# Antibody recognition of the pyruvate ferredoxin oxidoreductase delta subunit

The target is a bacterial pyruvate ferredoxin oxidoreductase delta subunit: MYYVAKVDQEKCATYNCRQCTLFCPEANTLMFDEDKNAAYVVEDRCKGCALCVYVCSDLLKRDCITMEMVT

The starting Fv, with heavy (HC) and light (LC) chains each numbered sequentially: VH: QVQLVQSGAEVQKPGASVKVSCKASGYDSDLSLTNWVRQATGQGLEWMGWMLPDGGLTGYAQKFQGRVTLTRNTSISTAYMELTSLRSEDTAVYYCATYILTQEPGDPPQDYWGQGTLVTVSS VL: DIQLTQSPSSLSASVGDSVTITCRASQGIGKNLAWYQQRPGKVPEVLIYAASKLESGVPSRFSGSGSGTDFTLTISSLQPEDVATYYCQKEQAIDQTFGQGTRLEIK

A model of the two together, with the target as the first chain:
Amino acid sequence: MYYVAKVDQEKCATYNCRQCTLFCPEANTLMFDEDKNAAYVVEDRCKGCALCVYVCSDLLKRDCITMEMVT
Amino acid sequence: QVQLVQSGAEVQKPGASVKVSCKASGYDSDLSLTNWVRQATGQGLEWMGWMLPDGGLTGYAQKFQGRVTLTRNTSISTAYMELTSLRSEDTAVYYCATYILTQEPGDPPQDYWGQGTLVTVSS
Amino acid sequence: DIQLTQSPSSLSASVGDSVTITCRASQGIGKNLAWYQQRPGKVPEVLIYAASKLESGVPSRFSGSGSGTDFTLTISSLQPEDVATYYCQKEQAIDQTFGQGTRLEIK
Repeated sequence: MYYVAKVDQEKCATYNCRQCTLFCPEANTLMFDEDKNAAYVVEDRCKGCALCVYVCSDLLKRDCITMEMVT
Repeated sequence: QVQLVQSGAEVQKPGASVKVSCKASGYDSDLSLTNWVRQATGQGLEWMGWMLPDGGLTGYAQKFQGRVTLTRNTSISTAYMELTSLRSEDTAVYYCATYILTQEPGDPPQDYWGQGTLVTVSS
Repeated sequence: DIQLTQSPSSLSASVGDSVTITCRASQGIGKNLAWYQQRPGKVPEVLIYAASKLESGVPSRFSGSGSGTDFTLTISSLQPEDVATYYCQKEQAIDQTFGQGTRLEIK
């Protein structure tokens, strides 16, 4: 089991925000979907560092990204 | 009005250390992230490291790992970059640069740069 | 680490020309690419963020495009004040990378 970031894209899209993508250290992992106007995570590349959650929740107070366990 | 004011020019000998300050005003420091970038005369921009708003996490470019330390004193809104074991190729202008996260829908983060600090390393 | 390679390293063009500068990333970076202008003796200033979006106050003759690994800055109808060095930057708050720069001169 391991933890990955997951984006609530419906909630994320209401903000028209991509700022979390600036904080992911893994290439091609936390990206922005122009069609959905929301961020998304390529889960098999995510290392679980949670910086995106820190940005979205702690700094911006938007709570669009959570860390979820995968089994 | 956002301002980043850096400390004055420094001359150092090889093997010494330098500590450059960057005093911030005019924005909410809880939404800012500070980067340090240097530029040797006539050369390109070289990123050195970042520090989160609360100072809890820092990251460094691999080239500078072990030689650079970023700190801050929140009571005076000042960030510091210390570079040790100086060599002549460390002669450059050192910039602090801040991304300020935005709360308004659709707005990009705001990008501000300090005026730069010349550090000269010569025997 | 990701490297950004700009092309060309320098160029010279006339007022009114259209010029193109490219930036290639060693790995895909989505649209997380910014373009900076540094005029002689000045600090760098952002022109383009998110690969294609103009920073406030930037003339519409500047445009950016690309995603993944290949990115382009285009300056249409070149003006004398566009003399500068242009840098691409991996737009990332925590692990930034700059291209080596492209020096633009007006002939």

All structures and binding effects described here are computed, not measured.

## The LC loops beside target Pro25

The first step, LC Ile94Val, shortens a CDR-L3 side chain that rests on target Phe23 and Pro25. The prediction is essentially unchanged, so the starting design remains the parent, the best design so far. Valine keeps only the Pro25 contact, suggesting that the extra methyl group contributes little.

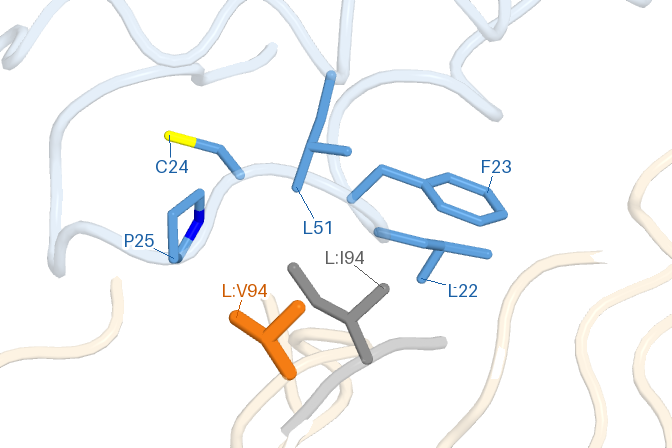
LC Ile94Val beside target Phe23 and Pro25, with the old side chain gray, the new one orange and target residues blue. Dashes in these pictures mark polar contacts in a single prediction; the description keeps to bonds found in a majority of the models.

LC Asp95Ile replaces a neighbor that grazes target Pro25. The calculation has no preference, and the parent stays. Isoleucine packs against Pro25 and HC Tyr99 meets target Leu22, without evident benefit.

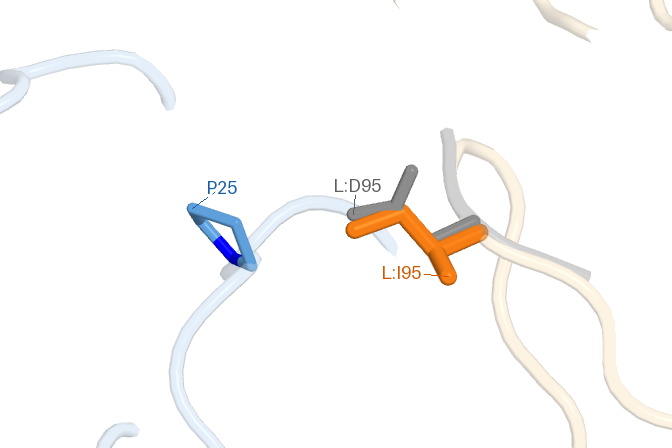
LC Asp95Ile beside target Pro25.

The next step combines HC Gln103Pro with LC Asn32Gln, Gln92Asn and Asp95Leu. The HC Gln103 backbone hydrogen-bonds to target Arg62, and LC Gln92 contacts target Leu22 and Cys24; the other two residues skim the surface. The variant comes out level in the prediction and is set aside. Hydrogen bonds to Arg62 and the Cys24 backbone survive, which may explain the tolerance.

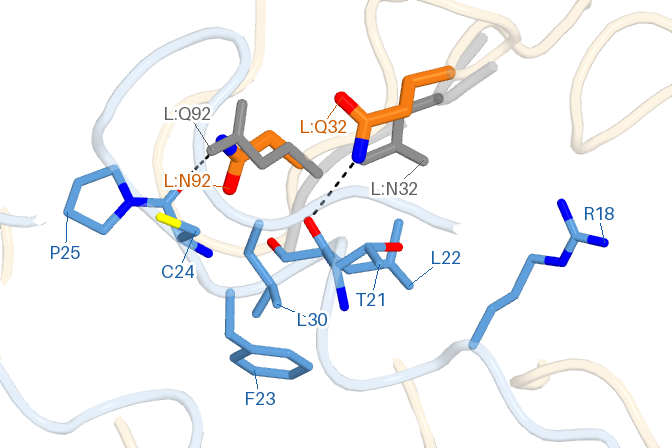
LC Gln92Asn and Asn32Gln near target Thr21, Leu22, Cys24 and Leu30.

## CDR-H2 and the helix bearing target Tyr54

HC Leu52Phe enlarges a residue lying against target Phe23 and Tyr54. It is predicted to stabilize the complex and is carried forward. The ring keeps both partners and reaches target Val55 and Leu59, while HC Trp50 and Leu101 also gain packing. A broad aromatic side chain probably covers this hydrophobic patch more fully.

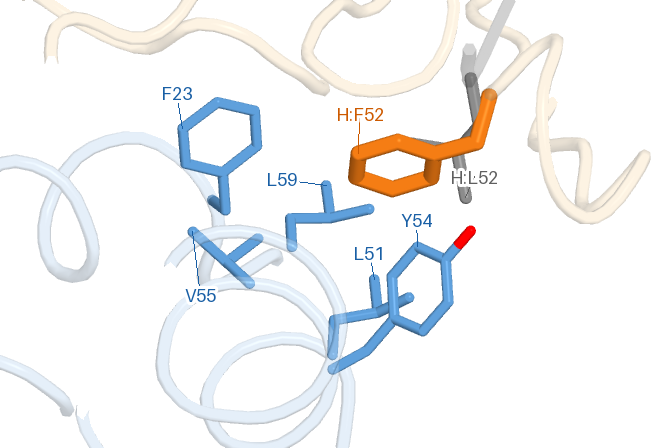
HC Leu52Phe among target Phe23, Leu51, Tyr54, Val55 and Leu59.

HC Gly55Lys adds a side chain where glycine only brushes target Tyr54. The calculation favors it, and it joins the parent. Lysine lies against Tyr54 and forms a salt bridge with target Asp58, and HC Asp54 also settles against the tyrosine. The salt bridge is absent from later parents, so covering the ring may be the more durable contribution.

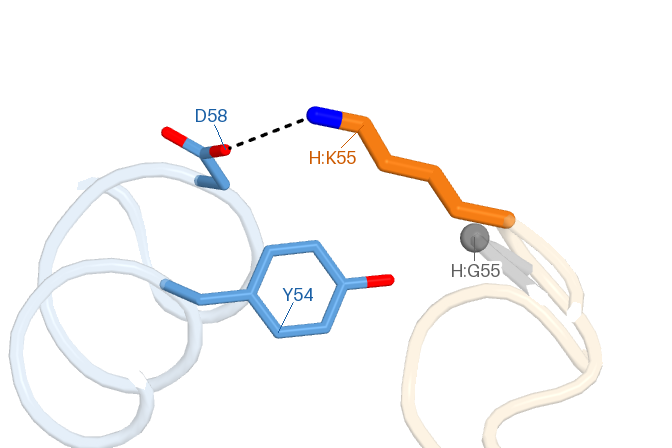
HC Gly55Lys with target Tyr54 and Asp58.

## CDR-H3 and the neighboring LC loops

HC Thr102Ser removes a methyl group from a residue whose backbone hydrogen-bonds to target Gln19. Predicted binding hardly moves, and threonine stays. The bond persists, as expected of a main-chain interaction.

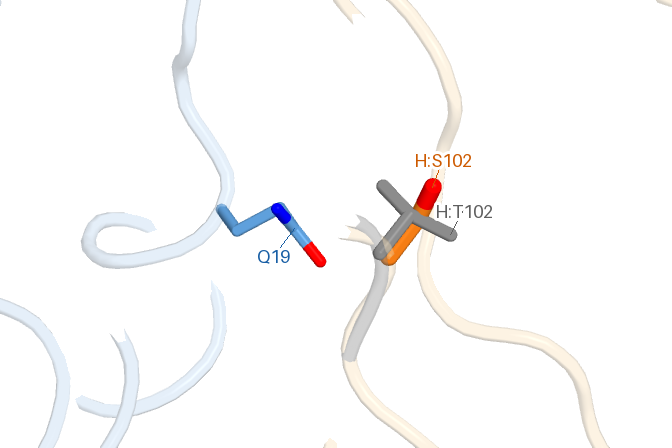
HC Thr102Ser beside target Gln19.

HC Gln103Leu is next combined with LC Asn32Gln, Glu91Arg and Gln92Asn. In the parent, these residues respectively bond to target Arg62, graze Thr21, rest on Leu22 and bond to the Cys24 backbone. The combination comes out ahead in the prediction, and all four mutations are kept.

HC Leu103 retains its backbone bond and adds hydrophobic contact with target Leu60. The longer LC Gln32 reaches target Met31 and hydrogen-bonds to the Phe32 backbone. LC Asn92 switches to target Asn28, forming hydrogen bonds that include a backbone pairing, while LC Arg91 stays on Leu22. No single mutation can be credited. Both amide swaps appeared earlier in a neutral combination, so any benefit from them may depend on context.

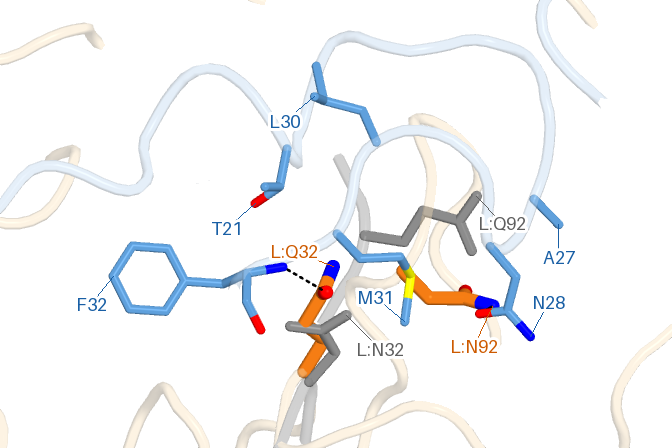
LC Gln92Asn and Asn32Gln near target Asn28, Met31 and Phe32, with the old binder laid onto the new pose.

Another step joins HC Ser32Arg, Leu101Val, Thr102Pro and Leu103Gln. HC Ser32 has no steady partner, but HC Leu101 touches target Gln19, Phe23, Val55, Leu59 and Leu60, and the next two residues hold target Gln19, Leu60 and Arg62. The set is strongly disfavored by the calculation and dropped. No reliable pose emerges, so lost hydrophobic packing and a loop distorted by proline are only possible explanations.

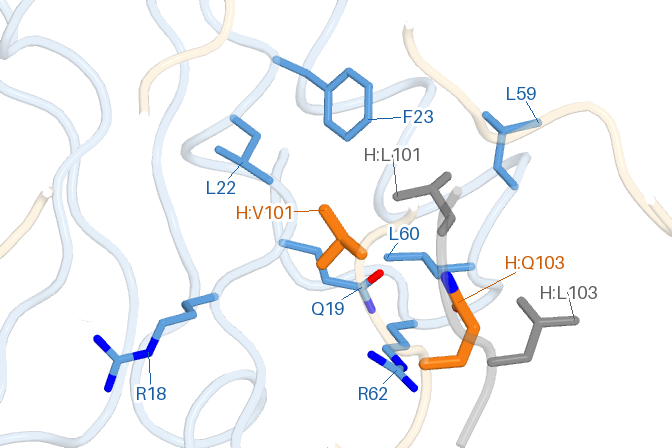
HC Leu101Val and Leu103Gln, laid onto the parent's pose, near target Gln19, Phe23, Leu60 and Arg62.

HC Leu101Ala alone trims the leucine lying between target Phe23 and the helix carrying Val55, Leu59 and Leu60. It is predicted to destabilize the complex greatly, and leucine stays. Again the binder cannot be placed with confidence. This isolated change suggests that leucine is an anchor whose space a methyl group cannot fill.

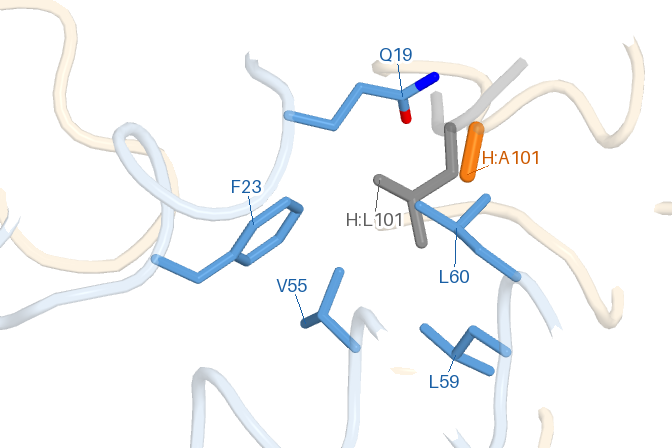
HC Leu101Ala with target Gln19, Phe23, Val55, Leu59 and Leu60.

## The rim of the interface

LC Asp95Arg reverses the charge of a residue now lacking steady target contact. The prediction is about even, leaving the parent in place. Arginine merely brushes target Pro25, consistent with a peripheral position that also tolerates isoleucine.

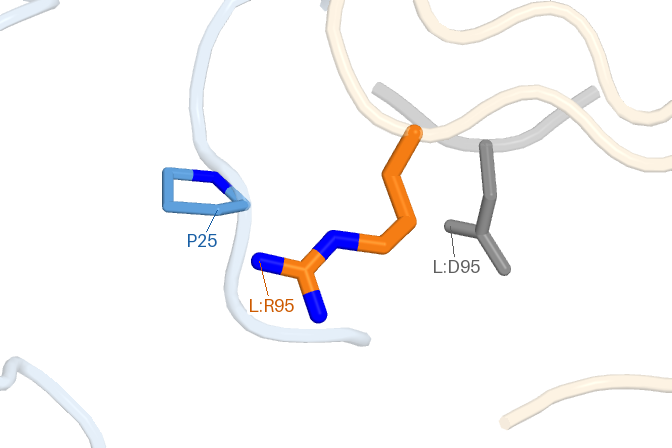
LC Asp95Arg beside target Pro25.

HC Asp107Tyr alters a CDR-H3 residue that skims target Gln19. The calculation is indifferent, and aspartate stays. Tyrosine makes the same faint contact, apparently finding no surface for its ring.

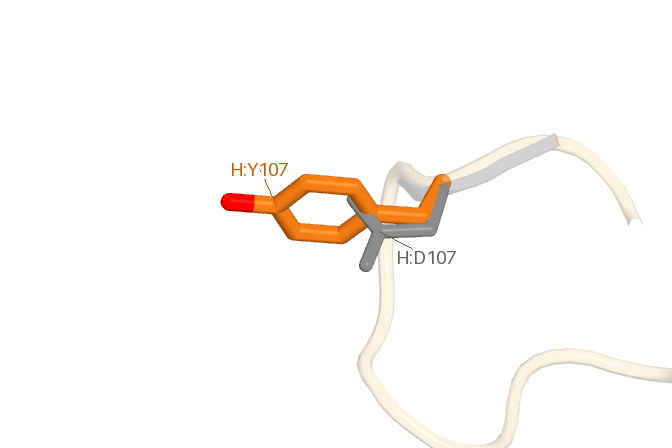
HC Asp107Tyr, with no target residue near enough to draw.

LC Ile29Phe enlarges a CDR-L1 residue in light contact with target Asn28 and Met31. It comes out far behind in the prediction and is discarded. The ring hardly engages the target, while LC Asn92 loses its hydrogen bonds to Asn28 and LC Gln32 trades Met31 for target Thr21. The added bulk probably displaces these neighbors.

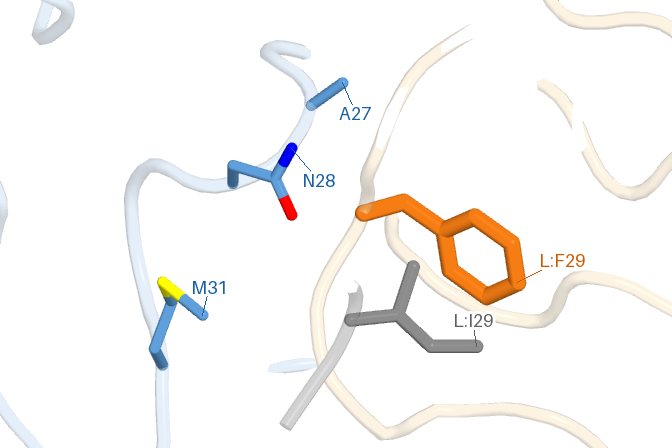
LC Ile29Phe near target Ala27, Asn28 and Met31.

LC Gly30Lys replaces a glycine that grazes target Met31. The calculation disfavors it, so glycine remains. Lysine packs against Met31 and CDR-L3 gains hydrogen bonds, but HC Phe52, Thr102 and Pro105 each lose a contact. Similar shifts accompany the neutral LC Asp95Arg, so the contacts do not explain this result.

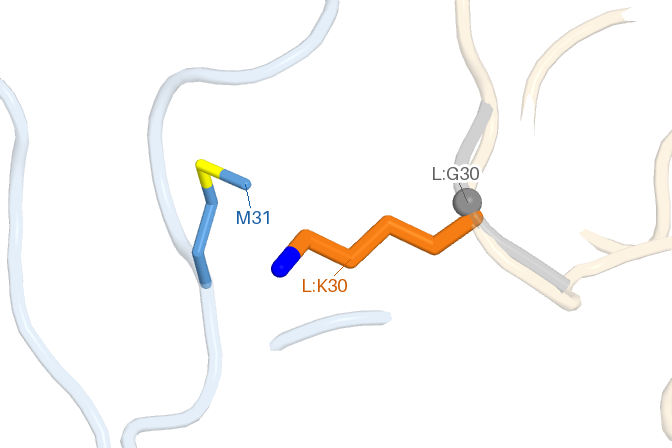
LC Gly30Lys beside target Met31, with the old binder laid onto the new pose.

HC Lys55Arg exchanges the cationic residue lying on target Tyr54. Predicted stability is much the same, and lysine is retained. Arginine covers the same ring, suggesting that either long side chain serves.

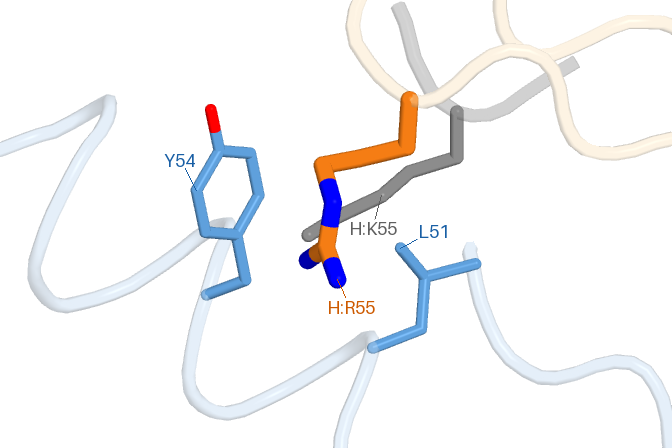
HC Lys55Arg near target Leu51 and Tyr54.

## The surface around target Phe23 and Leu59

HC Leu101Phe, Leu103Val and Gly106Ser are introduced with LC Ala93Pro. The leucines share target Leu60, HC Gly106 pairs with the backbone of target Tyr15, and LC Ala93 touches target Ala27. The variant falls far behind in the prediction and is not kept. Phenylalanine retains its predecessor's partners, but the pose shifts, valine loses Leu60 and serine loses the Tyr15 bond. Proline meets target Phe23 and Leu51 instead of Ala27. Crowding or altered loop shape may be responsible, though no mutation is isolated.

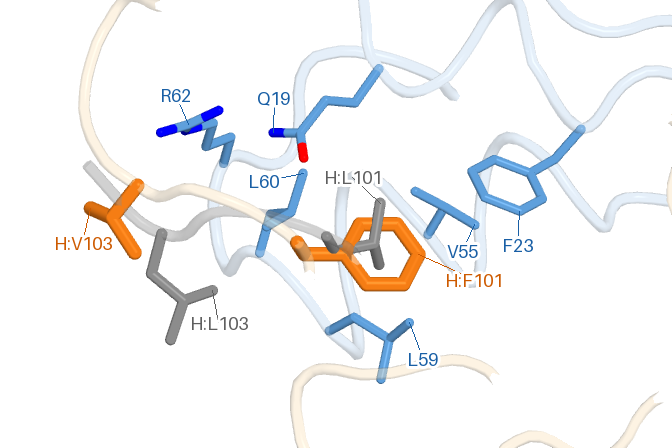
HC Leu101Phe and Leu103Val among target Phe23, Leu59, Leu60 and Arg62.

HC Leu31Met changes a CDR-H1 residue resting on target Leu59. The computed effect is neutral, and the parent stands. Methionine keeps the contact, probably because it is similarly sized and nonpolar.

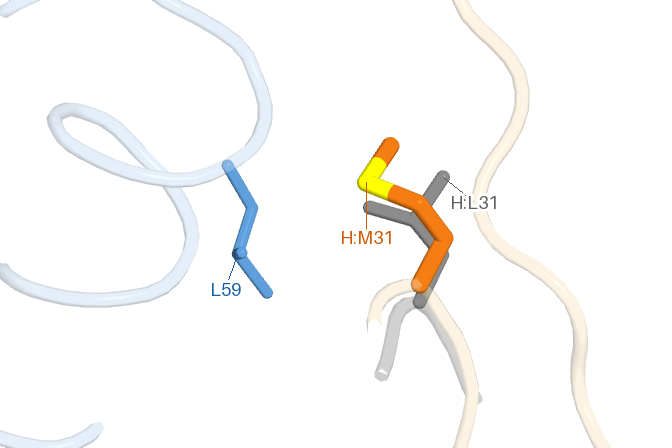
HC Leu31Met beside target Leu59.

HC Asp30Gln, Leu33Arg, Tyr99Arg and Leu101Ile come together. The first three original residues respectively graze target Leu59, touch Phe23 and rest on Leu22, around the HC Leu101 anchor. The set is predicted to destabilize the complex markedly and is rejected. Isoleucine keeps target Phe23 and Leu60 but loses Gln19, Val55 and Leu59. Both arginines maintain packing, and HC Arg33 bonds to the Leu22 backbone. Charge against nonpolar surface and a poorly fitting anchor are both plausible costs.

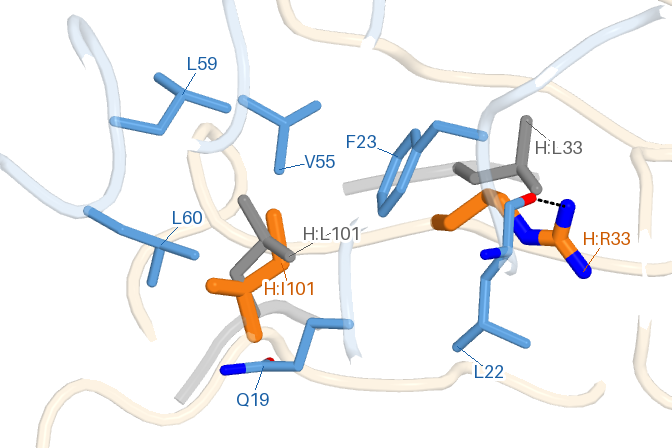
HC Leu101Ile and Leu33Arg among target Leu22, Phe23, Val55, Leu59 and Leu60.

HC Ser32Asn and Asp107Gly accompany LC Ala50Phe and Ile94Val. The HC residues make little or no contact, whereas LC Ala50 touches target Arg18 and LC Ile94 spans target Phe23, Cys24 and Pro25. The combination is disfavored by the calculation, and the parent stays. Both LC positions keep their packing, and valine adds target Leu51 but loses the backbone bond to Cys24. Weakened CDR-H3 contacts with target Tyr15, Gln19 and Leu60 may also contribute, though the responsible mutation is unclear.

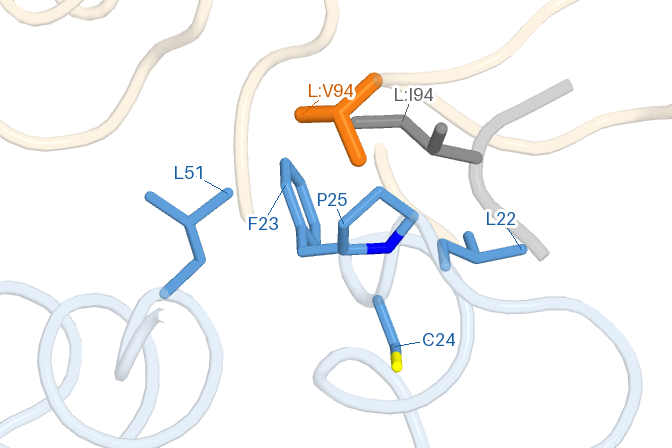
LC Ile94Val near target Phe23, Cys24, Pro25 and Leu51.

## The whole interface

The best design carries HC Leu52Phe, Gly55Lys and Gln103Leu with LC Asn32Gln, Glu91Arg and Gln92Asn, and comes out far ahead of the start in the prediction.

Its sequence: VH: QVQLVQSGAEVQKPGASVKVSCKASGYDSDLSLTNWVRQATGQGLEWMGWMFPDKGLTGYAQKFQGRVTLTRNTSISTAYMELTSLRSEDTAVYYCATYILTLEPGDPPQDYWGQGTLVTVSS VL: DIQLTQSPSSLSASVGDSVTITCRASQGIGKQLAWYQQRPGKVPEVLIYAASKLESGVPSRFSGSGSGTDFTLTISSLQPEDVATYYCQKRNAIDQTFGQGTRLEIK

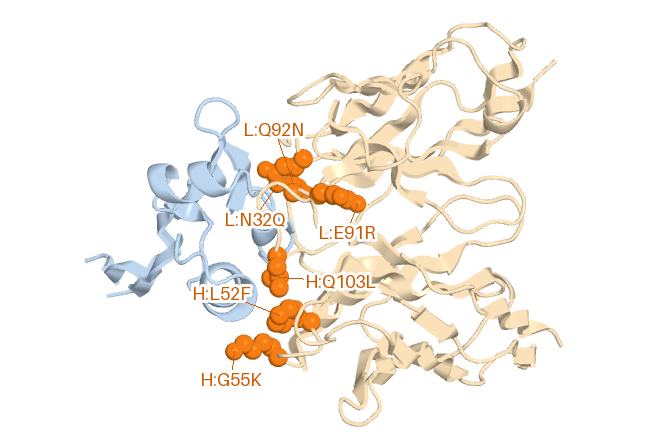
The final complex, with the target pale blue, the binder pale orange and side chains that differ from the start as orange spheres.

The predictions favor closely fitted hydrophobic cover for target Phe23 and the nearby helix: leucine at HC 101, phenylalanine at HC 52, and lysine or arginine at HC 55 against target Tyr54. As a group, they also favor HC Leu103 on target Leu60, LC Arg91 on target Leu22, and the amides LC Gln32 and Asn92 hydrogen-bonding to target Phe32 and Asn28. The substitutions tried at LC 95 and HC 107 offer no predicted gain.

The calculations argue against truncating HC Leu101, placing an aromatic ring at LC 29 or putting lysine at LC 30. Less certainly, because the evidence comes from combined mutations, they discourage HC arginines against target Leu22 and Phe23, and changes that break the backbone pairing of HC Gly106 or LC Ile94.